Scientist: The target is a DUF5348 domain-containing protein from the Terrabacteria group.

Target sequence: MILWGEEKQRNERAFHACVETSDMELVTTRKEDGPMKQGALIFDEQTDRYDIRFDLADYYGGLHCGETFDVMVGGRWRPTRIEMAENWYLVGIHADDLSGLRVRI

Starting binder: MKEEFRKLAVKFVRKFMGEEAAKELDKFIDKAEKEGFTDKDFEDVQRKLMKMARKRLPLTSLILRKFENFFKLFRILLQMAKEEKKRQ

Predicted complex (target, then binder):
């Protein structure tokens, strides 16, 4: 049993607190009503995170764990939250590839 | 569709896929704004433009990804323009 290795793994698992920290921030920072911007969900290989591209030169600026937005599924907008575990995923959404999904934030 | 985006999209396609491809895109935008478009219509024009691009450039994985991201955004912006007209 390697207890000291598990302690270092717990420190490296501080990135999993991204989910918990994002959840706390989401609860305390409510998104206000207003005109939403629509765009394409795209993966940015330089940052290893998804972004929303609203136009050729208009980007959200990189999505972080716990950020919320709507995604278009089956002709309907569905509220969701982006999270990172083994891979990026949208909570409650069954999608094999997030790239190219229509979103609004 | 915003005219600024249309100009940039046509310029992008002209630069990387050629003048014939740029004319095809411009014609498709006119059709899509006037009559709408189906998913098949979009897939057909995308395939045609990519065929033209292959004649001009070796399509490395990086270039393909850039083109795929362009078409993903372009399709969404066309859909938004179609929906905006439907609300009117």
């Amino acid at each position: 049993m390697i207890l000291w290795g598990e302690e270092k793994q717990r420190n490296e698992r501080a990135f999993h607190a991204c989910v918990e920290t994002s959840d706390m921030e989401l609860v305390t920072t409510r998104k206000e009503d207003g005109p939403m911007k629509q765009g394409a969900l795209i993966f940015d290989e330089q940052t290893d995170r998804y972004d929303i591209r609203f136009d050729l030169a208009d980007y959200y600026g990189g999505l972080h764990c716990g950020e919320t937005f709507d995604v278009m599924v089956g002709g309907r907008w569905r509220p969701t939250r982006i999270e990172m575990a083994e891979n990026w995923y949208l909570v409650g959404i069954h999608a094999d590839d997030l790239s190219g999904l229509r979103v609004r934030i | 569709m915003k005219e600024e985006f249309r100009k940039l999209a046509v310029k992008f396609v002209r630069k990387f896929m050629g003048e014939e491809a740029a004319k095809e895109l411009d014609k498709f935008i006119d059709k899509a704004e006037k009559e709408g478009f189906t998913d098949k219509d979009f897939e057909d024009v995308q395939r045609k433009l990519m065929k033209m691009a292959r004649k001009r450039l070796p399509l490395t994985s990086l270039i393909l990804r850039k083109f795929e991201n362009f078409f993903k955004l372009f399709r969404i912006l066309l859909q938004m323009a179609k929906e905006e007209k439907k609300r009117q």

Colleague: All the structures and binding outcomes here are computed, not measured.

Scientist: What does R65L/I76V do to the binder?

Colleague: It is predicted to improve binding and becomes the working design. On helix 4, L65 loses arginine's salt bridge to target E45 but still rests against it. The smaller V76 keeps isoleucine's contacts with target G39, A40 and R102, while binder K72 gains a salt bridge to target D97. Neither edit can take sole credit.

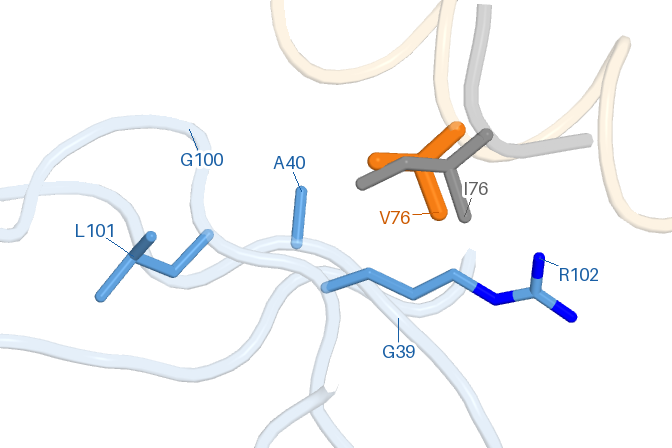
I76V beside target G39, A40 and R102, with the old side chain gray, the new one orange and target residues blue. Each close-up shows one of several predicted models, with close polar atoms joined by dashes; some don't hold up in repeat predictions, and the text doesn't count them.

Scientist: And A9E/N69S/V76M?

Colleague: These are predicted to impair binding severely, with no reliable pose, so we drop them. Binder A9 was grazing target L56, and N69 lay against target I42. Methionine may crowd valine's spot, but any of the three could be responsible.

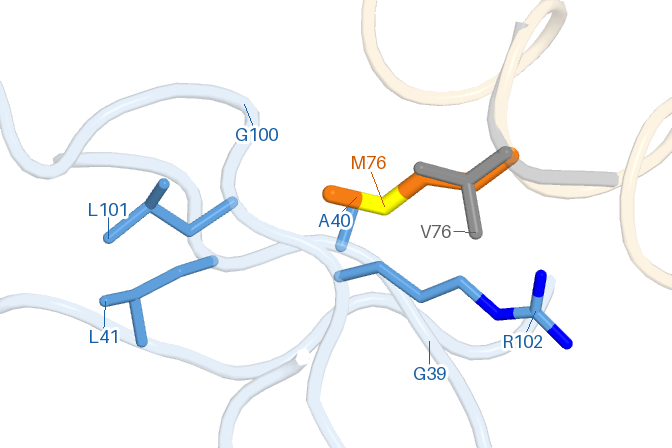
V76M overlaid on the earlier pose, near target G39, A40 and R102.

Scientist: How about L65F/E83Q?

Colleague: The prediction is sharply impaired binding and no trustworthy placement. Neutral glutamine cannot keep binder E83's salt bridge to target R102, and phenylalanine adds bulk by target E45. Either could matter.

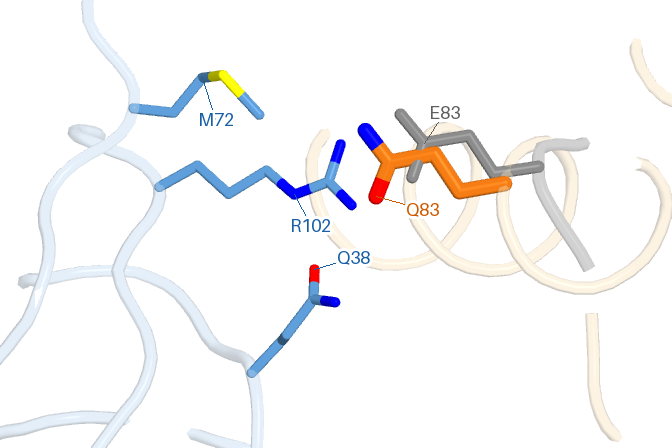
E83Q overlaid on the earlier pose, near target Q38 and R102.

Scientist: What about F5M, on helix 1?

Colleague: That edit is predicted to improve binding, and we keep it. Like phenylalanine, methionine touches target D55 and L56, but its flexibility may let the helices settle differently. Binder N69 gains a hydrogen bond to the backbone of target F43. Binder L77 replaces L73 against target D55, and V76 leaves target G39.

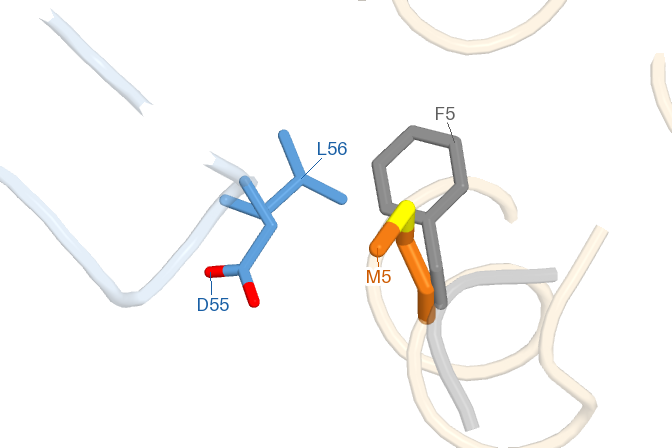
F5M beside target D55 and L56.

Scientist: Next is V76K.

Colleague: Predicted binding is badly impaired, and no dependable pose emerges. Binder V76 was nestled against target A40 and R102. A long, positive lysine probably suits neither that close fit nor the neighboring arginine.

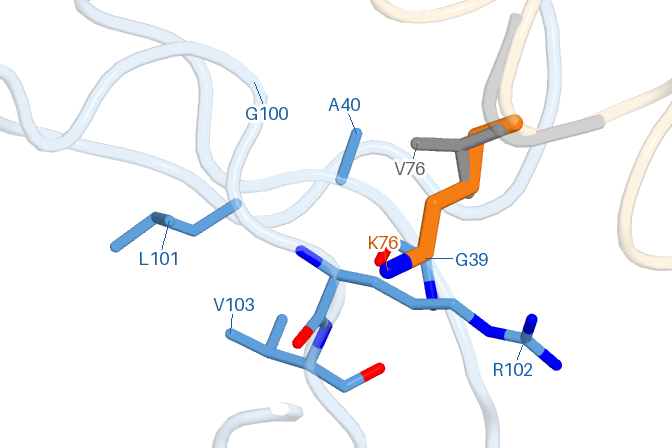
V76K overlaid on the earlier pose, near target A40 and R102.

Scientist: What happens with M5N/K72Y/M80E?

Colleague: The trio is predicted to impair binding greatly, and the binder docks differently. N5 trades target D55 and L56 for E12, F15 and H16. Binder E80 leaves target Q38 for K8 and N11. Binder Y72 has no stable partner, whereas lysine reached target D97, S99 and G100. The new contacts evidently don't make up for the old.

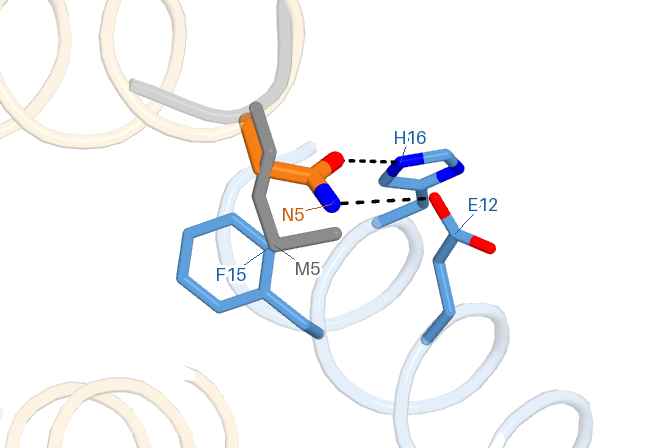
M5N near target E12, F15 and H16, with the old binder overlaid on the new pose.

Scientist: And L77N alone?

Colleague: It is predicted to impair binding heavily, leaving the pose uncertain. Binder L77 lay against target D55. Asparagine is less hydrophobic and less suited to a helix, so it may disturb the binder's own packing as well.

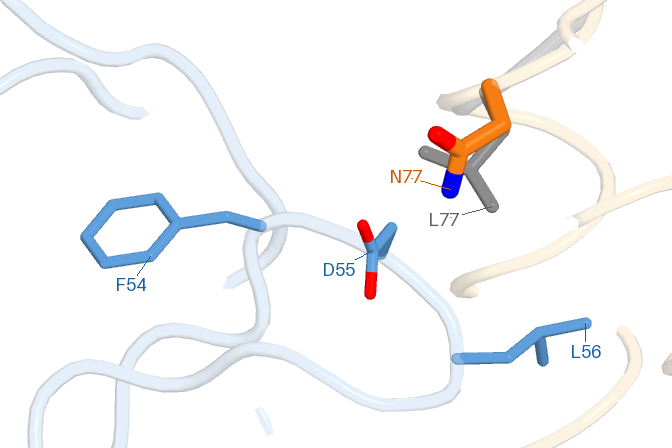
L77N overlaid on the earlier pose, near target F54, D55 and L56.

Scientist: Where does L8E/L62H take us?

Colleague: To a new working design, as it is predicted to improve binding. Binder E8 still touches target L56, as leucine did. On helix 4, L62 only brushed target E45, whereas histidine hydrogen-bonds to it. That bond may help, though the edits aren't separated.

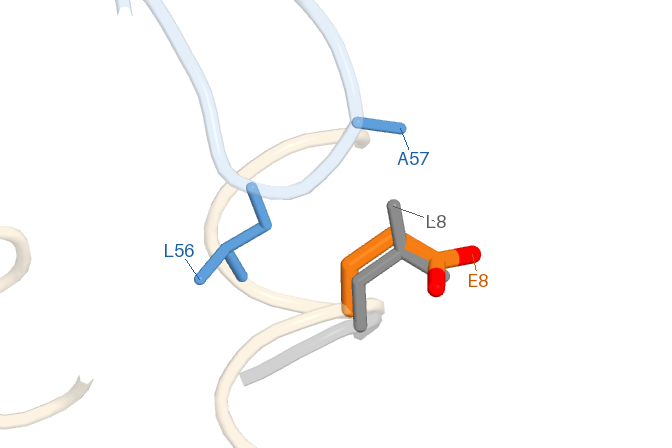
L8E beside target L56 and A57.

Scientist: Now F70L/L73M/V76P?

Colleague: A large impairment of binding is predicted, without a convincing pose. All three are helix 4 contacts: F70 with target L56, L73 with target R53 and L56, and V76 with target A40 and R102. Proline disrupts helices, making it a suspect, though an unproven one.

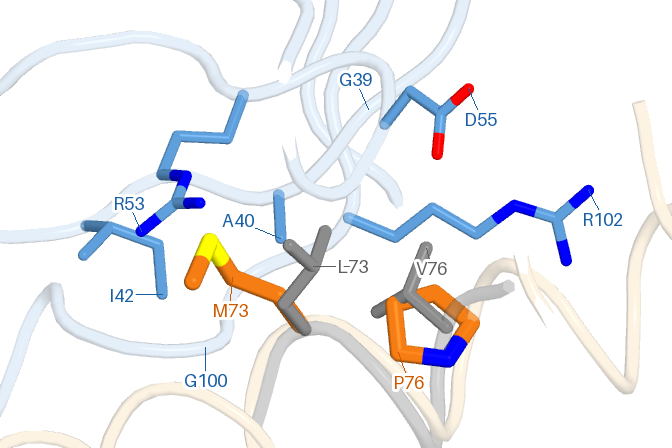
L73M and V76P overlaid on the earlier pose, near target A40, R53 and R102.

Scientist: What of E8Q/A9W/K72E?

Colleague: Together they are predicted to impair binding drastically, and the placement is unreliable. Binder K72 paired with target D97, which glutamate would repel. The other two edits sit by target L56, where tryptophan might be too bulky.

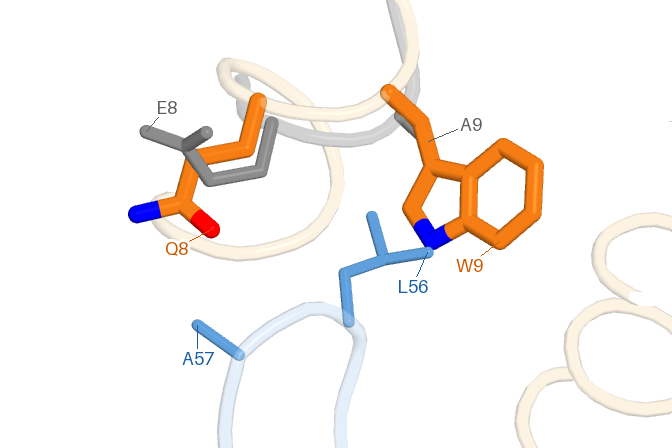
E8Q and A9W overlaid on the earlier pose, near target L56 and A57.

Scientist: And E8R/Q79A/E83D?

Colleague: Predicted binding improves, so all three carry forward. Binder R8 keeps the contact with target L56 and adds a salt bridge to D55, a plausible source of the gain. Binder D83 preserves the bridge to target R102, which position 79 still only skims. Binder L73 takes target D55 back from L77, and N69 loses its hydrogen bond to target F43.

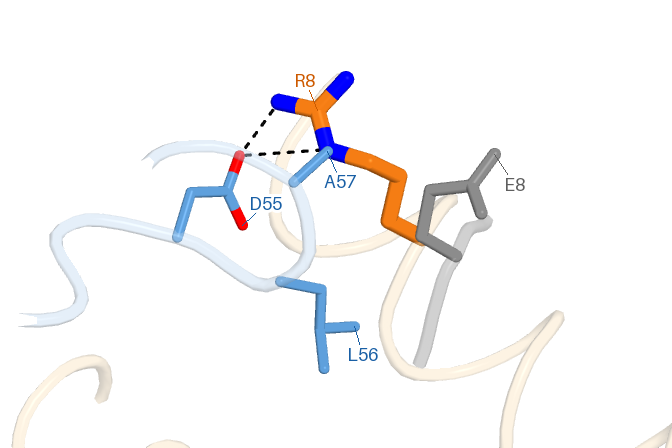
E8R beside target D55, L56 and A57.

Scientist: How does H62K/N69V fare?

Colleague: It is predicted to impair binding severely, with no credible pose. By now binder H62 only grazes target E45, while N69 rests on target I42. Valine's branched shape may fit poorly there, but the contacts don't settle the cause.

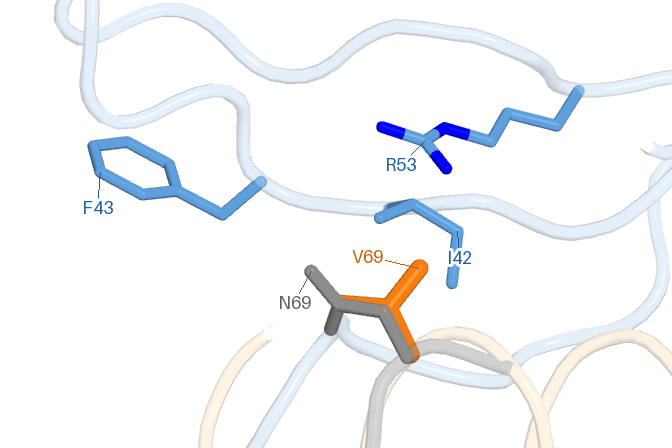
N69V overlaid on the earlier pose, near target I42, F43 and R53.

Scientist: What about M80E/D83E?

Colleague: Binding is predicted to be greatly impaired, and the pose is unresolved. Glutamate at binder position 83 bridged to target R102 in earlier designs, so suspicion falls on putting a charge where methionine lay against target Q38.

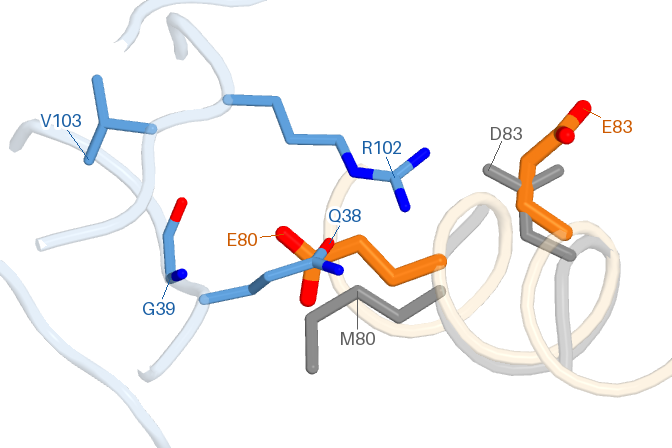
M80E and D83E overlaid on the earlier pose, near target Q38 and R102.

Scientist: Then R8Y/A9E/A79E?

Colleague: This step is predicted to impair binding sharply, again without a firm pose. Tyrosine gives up binder R8's bridge to target D55, and E9 adds negative charge near that acidic loop. Binder A79 had little contact with target R102, so that edit's role is unclear.

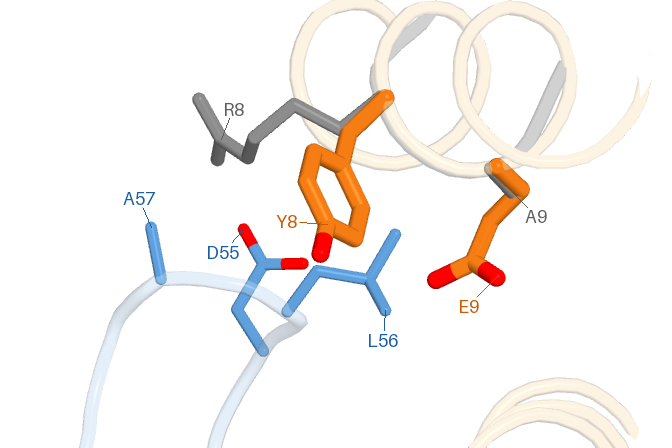
R8Y and A9E overlaid on the earlier pose, near target D55 and L56.

Scientist: And L64R/A79R/M80E?

Colleague: We get heavily impaired binding in the prediction, and no reliable docking. Binder L64 had no lasting target contact, and R79 would put like charge near target R102. M80E again replaces the methionine against target Q38, though it never appears alone.

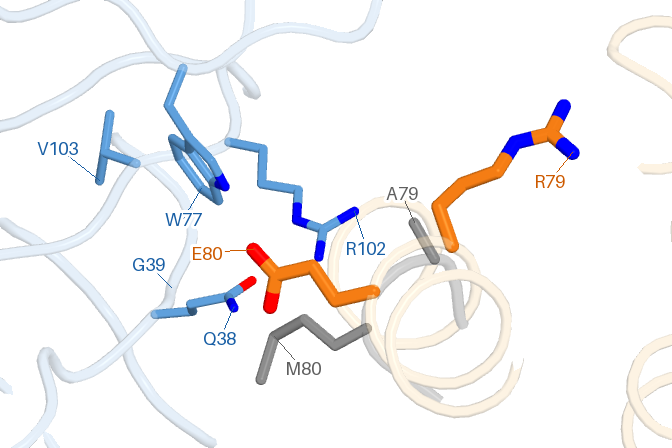
M80E and A79R overlaid on the earlier pose, near target Q38 and R102.

Scientist: What does R8L do?

Colleague: It is predicted to impair binding, so arginine stays. Leucine still touches target L56, and binder L77 regains target D55, but the salt bridge to D55 disappears. This single edit suggests that the charge pairing contributes.

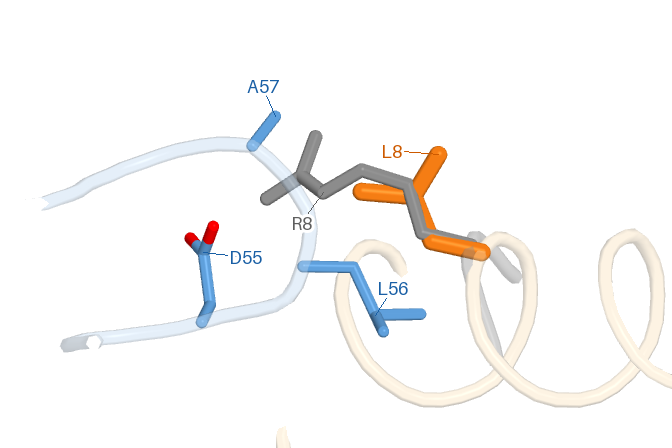
R8L beside target D55, L56 and A57.

Scientist: And K72R?

Colleague: It is predicted to impair binding greatly, despite keeping the charge. The pose shifts, and binder R72 makes no steady contact, whereas lysine bridged to target D97 and lay along S99 and G100. Arginine's broader tip may not fit there.

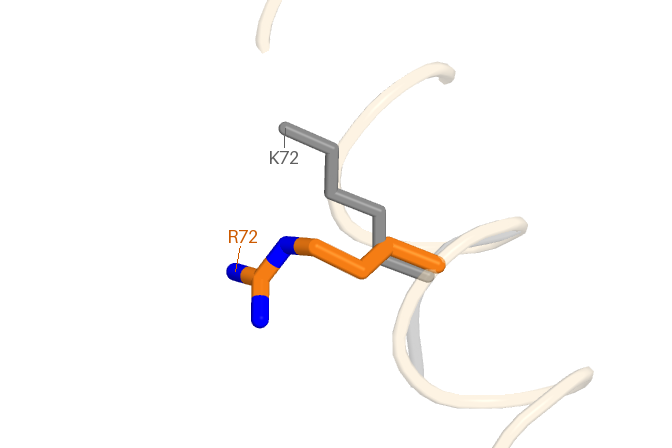
K72R with the old binder overlaid on the new pose, and no target residue near enough to draw.

Scientist: Which design comes out best?

Colleague: The one carrying F5M/L8R/L62H/R65L/I76V/Q79A/E83D. It is predicted to bind far better than the start, with a confidently modelled interface.

Final binder: MKEEMRKRAVKFVRKFMGEEAAKELDKFIDKAEKEGFTDKDFEDVQRKLMKMARKRLPLTSHILLKFENFFKLFRVLLAMAKDEKKRQ

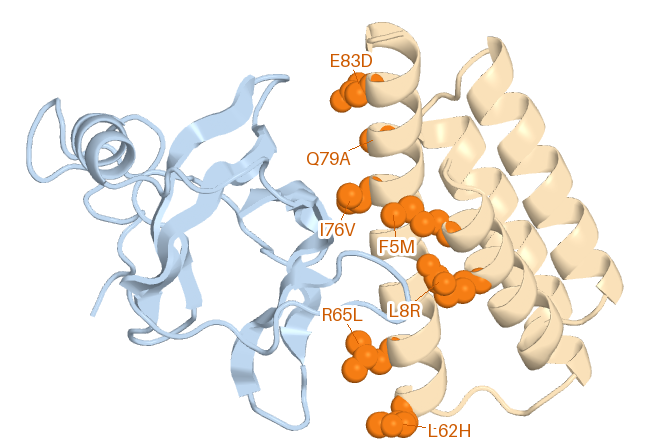
The final complex, with the target pale blue, the binder pale orange and changed side chains as orange spheres.

Scientist: So what does this target want from a binder?

Colleague: The predictions favor a largely hydrophobic face on helix 4, supported by helix 1 and three salt bridges. Those pair binder R8 with target D55, binder K72 with target D97, and an acid at binder position 83 with target R102.

For packing, they favor a compact hydrophobic residue, such as binder V76, over target G39 and A40, and flexible M5 by target D55. The best design also sets binder F70 and L73 against target L56, L65 against target E45, N69 against target I42 and M80 against target Q38, though none of these is tested alone.

The clearest things to avoid in the binder are lysine at 76, asparagine at 77, arginine at 72 and, less severely, leucine at 8. Glutamate at 80 and larger residues at 9 also look unfavorable, but only ever in combination with other edits.